Side-chain changes in a minibinder against a pentatricopeptide repeat protein

The target was a pentatricopeptide repeat-containing protein from Dipteronia.

Target sequence: MHLFTVIQSTEIFRRHYQMVEQGIHPDKMTYNSLILGHLREGKLSKVEDLVSDMKINGLNPKADTYNILVKGFCELNNFGEAYIWYREMFENGFLPSHSICNELATGLKREGRLKEAQIISSEMSIKGMDVM

Starting binder, the first baseline: MSKEEKELLKFMDDAAMEIFMEIYKRARKVAKEKGIDLEEAIKALAKEGPGEAMKEFLARVEKYLKEQAKKKKKKQ

Modelled complex:
């Protein structure tokens, strides 16, 4: 193992182990970082597990986490999963940017999911109402 | 720092964090089952020592490096 790798792995492991020894639980930014990383690797079951664990710990997802999920699945061209997270985001009073909503609606149309695309278009027209 | 080194550091950070999150999951289960503080359950599990967590961490790093080496050979 290369010396750089040995030094860095030891430092990284020790830093995280110190948190565990102190009884410190990960915060929302930690969950967001891991969710983004697993999305980019296409490890979808890990993403679902992380969001579930986040909720169990009382760190309920908000706009920042939902944006990561919706945008990330759109980038993977997994518009069905992106729509599932969009539904949860909207039901919790958050709405993605126009750019993300347009990307999702366009992707759903290309997959023939026209009803879902229309729902997004309808809900974008409500965006002028402050729901945050 | 090279792109490969930045990617390795990010992988290592995520892997370590994920391993310790598994400890937190076990601690929550133990705390609920025994009716004790979550913090105390976390500390109790940490006292079993870092050795098994370190072994798992290093195994993930080694696997990642082997996979990256295979990708380089495939592109040649």
């Amino acid at each position: 193992m290369h010396l750089f790798t040995v030094i860095q792995s030891t430092e990284i492991f020790r830093r995280h182990y110190q948190m565990v020894e102190q009884g410190i639980h990960p915060d929302k930014m930690t969950y967001n970082s891991l969710i983004l990383g697993h999305l980019r690797e296409g490890k979808l079951s890990k993403v679902e597990d992380l969001v579930s664990d986040m909720k169990i710990n009382g760190l309920n997802p908000k706009a920042d986490t939902y944006n990561i999920l919706v945008k990330g699945f759109c980038e993977l061209n997994n518009f069905g999963e992106a729509y599932i997270w969009y539904r949860e985001m909207f039901e919790n009073g958050f709405l993605p940017s126009h750019s993300i909503c347009n990307e999702l609606a366009t992707g759903l149309k290309r997959e023939g999911r026209l009803k879902e695309a229309q729902i997004i278009s309808s809900e974008m027209s409500i965006k002028g109402m402050d729901v945050m | 720092m090279s792109k490969e080194e930045k990617e390795l550091l990010k992988f290592m950070d995520d892997a370590a964090m994920e391993i310790f999150m598994e400890i937190y999951k076990r601690a929550r289960k133990v705390a609920k089952e025994k009716g004790i503080d979550l913090e105390e359950a976390i500390k109790a599990l940490a006292k079993e020592g870092p050795g098994e967590a370190m072994k798992e961490f290093l195994a993930r790093v080694e696997k990642y490096l082997k996979e990256q080496a295979k990708k380089k050979k495939k592109k040649q």

All structures and effects described here were computed, and none was confirmed by experiment.

Mutant 1. Changing the binder from L to M at position 9, A to L at 16 and E to H at 18 gave far worse predicted binding than the baseline. In the first helix, L9 had touched target F4 and Q8, A16 had rested against target H16, and E18 had hydrogen-bonded to target H38. The mutant could not be placed reliably, so its contacts were unknown.

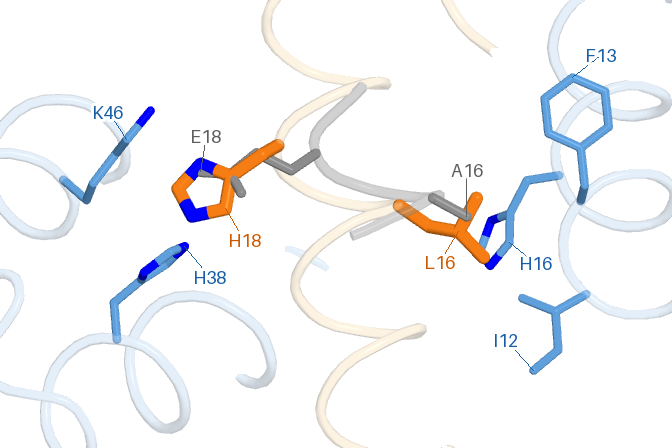
E to H at 18 and A to L at 16 overlaid on the baseline pose, with old side chains gray, new ones orange, and target residues including H16 and H38 blue. These views use one predicted model apiece and draw its polar contacts as dashes; some don't hold up in repeat predictions, and the text doesn't count them.

Mutant 2. Relative to the baseline, L to G at position 8, D to L at 14 and R to S at 28 greatly weakened the predicted association. No dependable pose emerged. Glycine could not replace the contact of L8 with target T5, nor serine the salt bridge from R28 to target D53, and either loss may have mattered. D14 had only grazed the target.

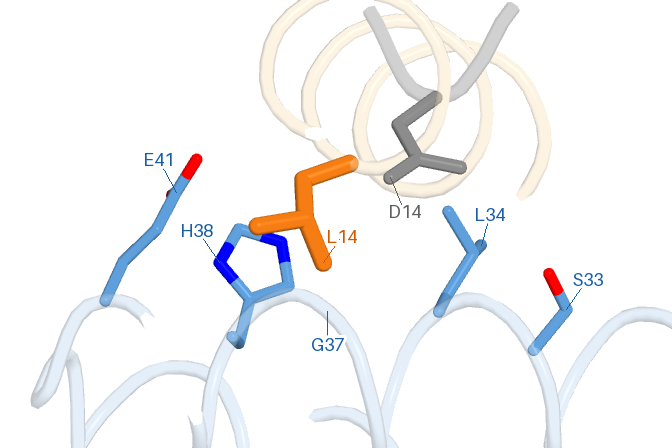
D to L at 14 overlaid on the baseline pose, near target S33, L34, G37 and H38.

Mutant 3. After K to A at position 10 and F to W at 57, the binder was expected to bind more loosely. Its placement was uncertain. Alanine could not supply the hydrogen bond from K10 to target S33, and tryptophan may have been too bulky where F57, in the second helix, had met target S9 and F13.

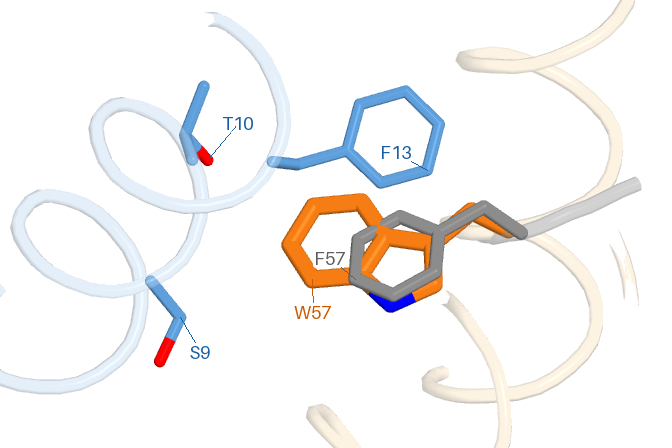
F to W at 57, with target S9, T10 and F13.

Mutant 4. E to Q at position 39, K to R at 43 and F to Q at 57 left a much weaker predicted binder. The pose was again unresolved. E39 and K43 had only brushed the region around target G23, making the polar replacement of F57 beside target F13 a plausible but unisolated cause.

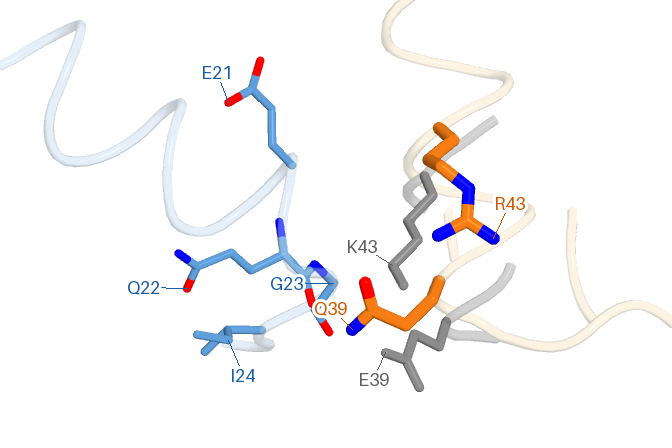
K to R at 43 and E to Q at 39 overlaid on the baseline pose, near target E21 to I24.

Mutant 5. The mutant with F to L at position 11, E to S at 18 and Y to L at 24, set against the baseline, was modelled as a far weaker binder. F11 had been marginal, but E18 had bonded to target H38, and Y24 had lain along target V20 and the I24 to P26 loop, bonding to its backbone. Without a trustworthy pose, the cause remained open.

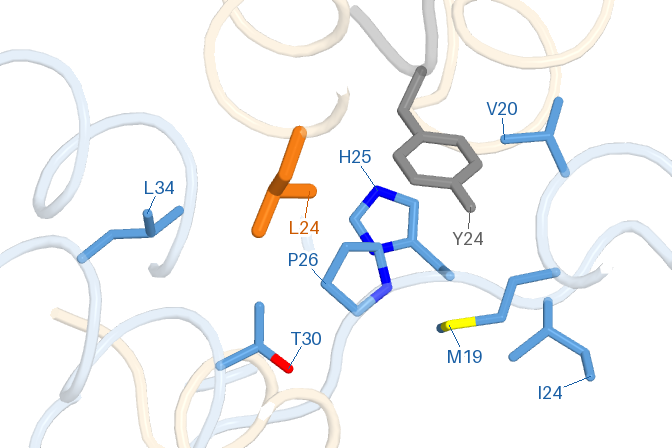
Y to L at 24 overlaid on the baseline pose, near target V20, I24, H25 and P26.

Mutant 6. With D to P at position 14 and F to K at 20, the binder lost much of its predicted affinity. It found no reliable position on the target. Proline tends to disrupt helices, and lysine introduced a charge where F20 had nestled among target F13, H16, Y17 and V20.

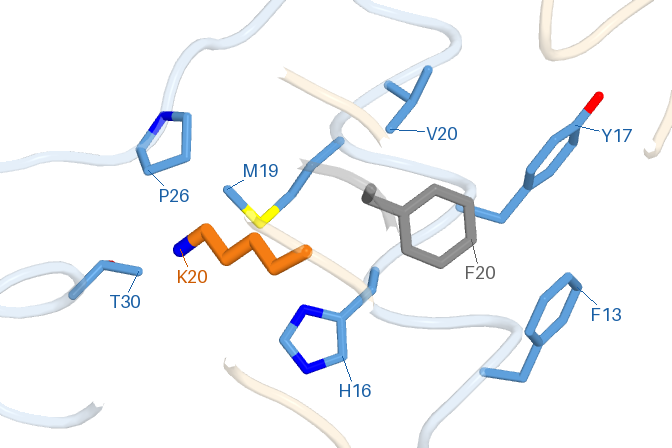
F to K at 20 overlaid on the baseline pose, near target F13, H16, Y17 and V20.

Mutant 7. For L to N at position 8 and E to P at 18, predicted binding was worse than the baseline. The pose was uncertain. Asparagine offered less nonpolar surface to target T5, while proline could not bond to target H38 and may have bent the first helix. The starting binder was still the baseline.

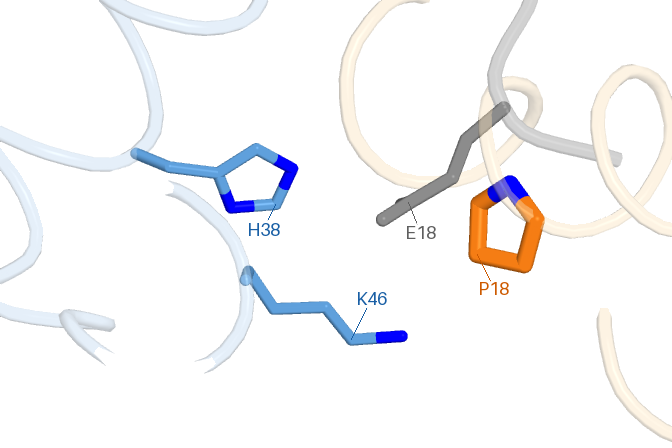
E to P at 18 overlaid on the baseline pose, near target H38 and K46.

Mutant 8. Relative to the baseline, D to F at position 14 strengthened the predicted association. Aspartate had scarcely reached the target, whereas the ring lay against target L34, G37, H38 and E41. It probably covered unused surface while removing a carboxylate from the vicinity of acidic E41. This mutant became the baseline.

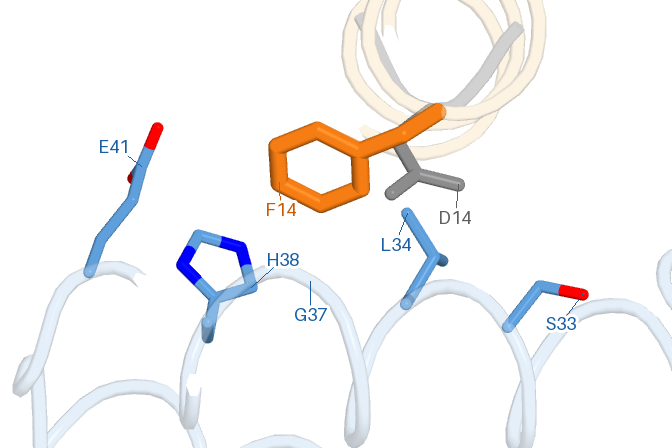
D to F at 14, with target L34, G37, H38 and E41.

Mutant 9. After I to R at position 42 and L to M at 45, the binder was expected to bind about as before. R42 traded side-chain packing against target V20 for a hydrogen bond to its backbone and contact with target G23, apparently an even exchange. Position 45 went from a faint contact with target Y17 to nothing consistent. Neither change was kept.

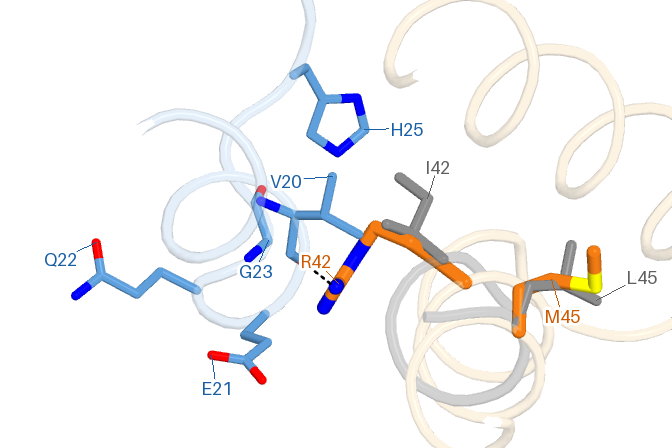
I to R at 42 and L to M at 45, with target V20 to G23 and H25.

Mutant 10. L to I at position 9 and I to Q at 42 left a stronger predicted binder. I9 contacted target F4, where leucine had contacted Q8. Q42 gave up packing against target V20, touched target G23 and bonded to the backbone of target I24, a bond that binder Y24 lost. An amide suits exposed loop backbone, although its contribution was not isolated. Both changes entered the baseline.

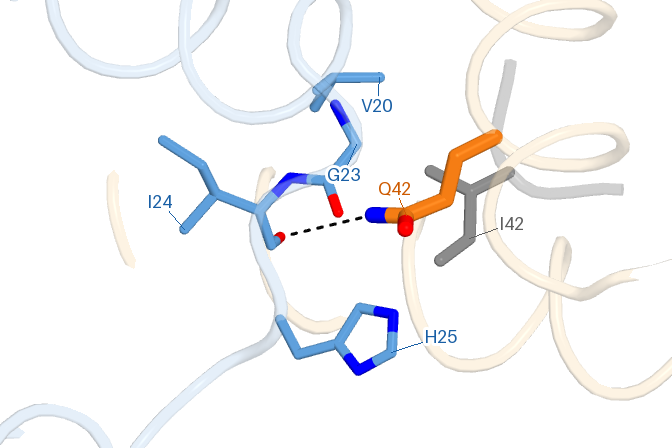
I to Q at 42, with target V20, G23, I24 and H25.

Mutant 11. The mutant with M to L at position 12 was modelled as roughly equivalent to the baseline. Both side chains touched target Q8, S9 and I12, suggesting that either nonpolar shape fitted. Methionine was retained.

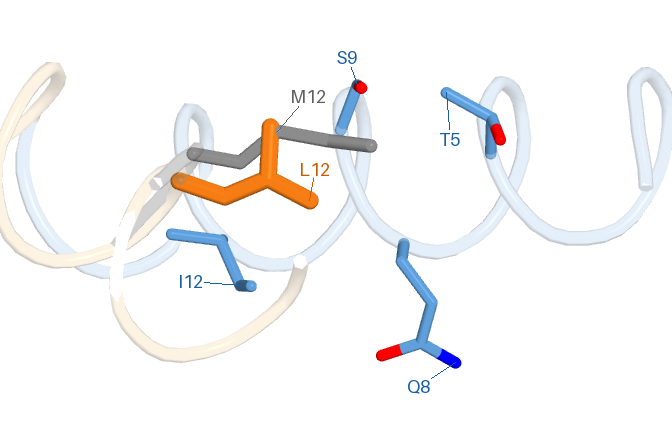
M to L at 12, with target T5, Q8, S9 and I12.

Mutant 12. With Y to V at position 24 and L to Q at 65, the binder gained predicted affinity. Valine kept the contact with target P26 but lost that with target H25 and a hydrogen bond to target N57. Q65 just reached target M1 and T5, where leucine had no stable partner, and binder R28 gained a hydrogen bond to target Y31. These contacts did not clearly explain the gain, but tyrosine was evidently dispensable here. Both changes were carried forward.

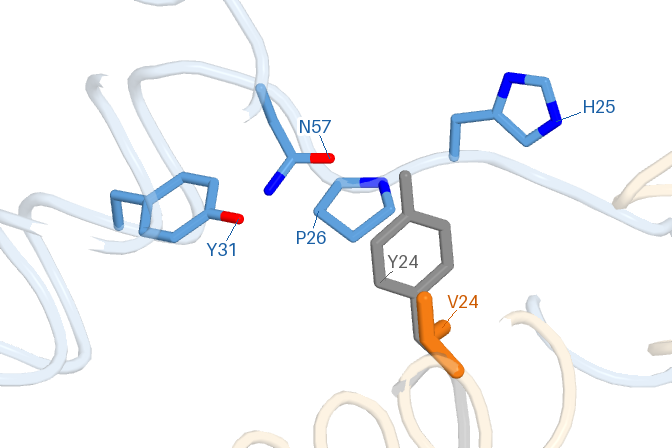
Y to V at 24, with target H25, P26, Y31 and N57.

Mutant 13. For M to F at position 21 and I to V at 23, predicted binding was worse than the baseline. F21 kept target P26, Y31 and L34 as partners and added L50, but V23 lost target Y17, and binder D13 lost its hydrogen bond to target H16. The ring may have displaced the helix, or valine may have been too short. Both were discarded.

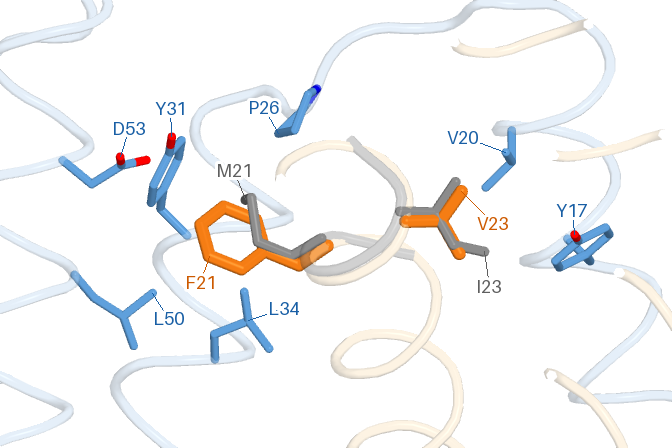
M to F at 21 and I to V at 23, with target Y17, V20, P26, Y31, L34 and L50.

Mutant 14. Relative to the baseline, F to Y at position 20, I to L at 23 and M to L at 54 greatly weakened the predicted association. Positions 20 and 23 kept their partners, while L54 kept target F13 but lost T10. Binder E39 and Q42 left target G23, and R28 lost its bond to target Y31. A hydroxyl near nonpolar target M19, V20 and P26 may have been costly, though the contacts hardly explained so large a drop. The baseline stood.

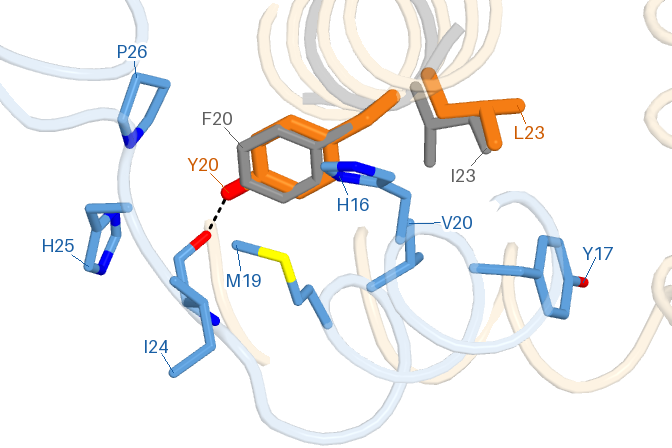
F to Y at 20 and I to L at 23, with target Y17, M19, V20 and P26.

Mutant 15. After M to Q at position 17 and F to I at 20, the binder was expected to bind much as before. Q17 kept target H16 and L34 but lost T30. I20 stayed against target M19 and V20, exchanging P26 and T30 for F13, H16 and Y17. Position 20 thus seemed not to require a ring. Neither change was adopted.

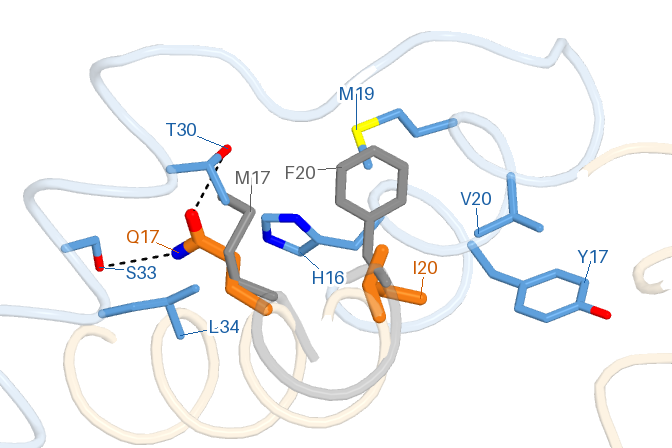
F to I at 20 and M to Q at 17, with target H16, Y17, M19, V20, T30 and L34.

Mutant 16. M to V at position 21, E to K at 39 and P to K at 50 left a stronger predicted binder. V21 preserved contact with target P26, Y31 and L34, and K39 with target G23. K50 kept proline's partners, target F13 and Y17, and added a backbone hydrogen bond to Y17 and a salt bridge to target E21. Lysine's long nonpolar stem and charged tip plausibly suited this site, although the three changes were not separated. All joined the baseline.

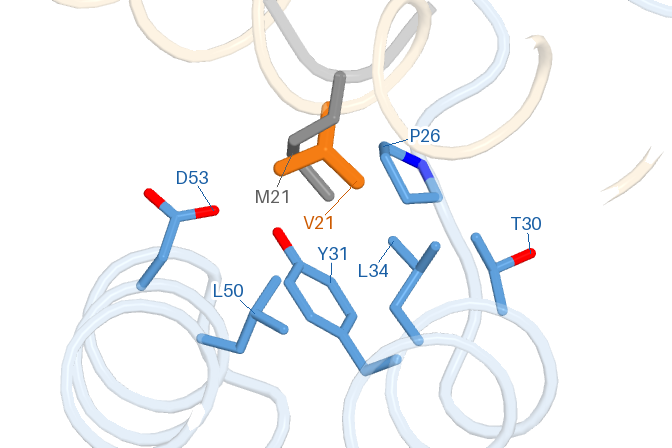
M to V at 21, with target P26, Y31 and L34.

Mutant 17. The mutant with E to Q at position 5 was modelled as about equal to the baseline. Both residues leaned against target F4, a contact that apparently did not depend on charge. Glutamate was retained.

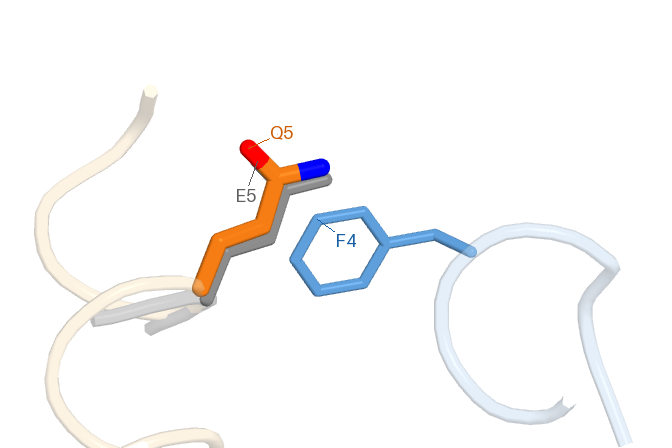
E to Q at 5, with target F4.

Mutant 18. With F to M at position 14, K to F at 50 and F to V at 57, the binder lost predicted affinity. M14 touched target S33 and L34 but no longer G37 or H38. F50 kept target F13 and Y17 and reached R14, but forfeited the salt bridge to target E21. V57 kept target F13 and lost S9. Any of these losses could have contributed, and the changes were discarded.

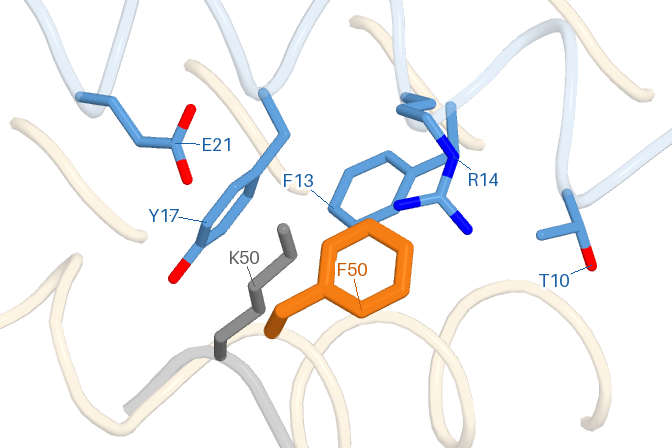
K to F at 50, with target F13, R14, Y17 and E21.

The best design overall was mutant 16, which included the changes from mutants 8, 10 and 12. It had a confidently modelled interface and far better predicted binding than the starting binder.

Final binder: MSKEEKELIKFMDFAAMEIFVEIVKRARKVAKEKGIDLKEAQKALAKEGKGEAMKEFLARVEKYQKEQAKKKKKKQ

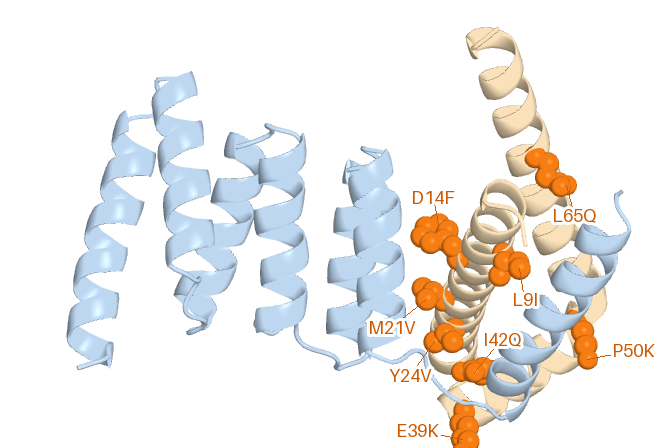
The final complex, with the target pale blue, the binder pale orange and side chains that differ from the start as orange spheres.

The predictions favored a largely nonpolar face on the binder's first helix: I9 against target F4, methionine or leucine at 12 against target I12, phenylalanine or isoleucine at 20 against target M19 and V20, I23 against target Y17, and compact valines at 21 and 24 beside target P26. Phenylalanine at 14, covering target L34, G37 and H38, was the only gain traced to a single change. On the second helix, the favored design placed M54 and F57 against target F13, a polar Q42 at the target's G23 to H25 loop, and a positive K50 beside target E21. It also retained hydrogen bonds from binder D13, E18 and R28 to target H16, H38 and N57, respectively.

The predictions argued against prolines in the first helix, glycine or asparagine at 8, a charge or hydroxyl at 20, a ring at 21, and replacing E18, R28 or F57. These cautions are tentative, because each came from mutants carrying several changes.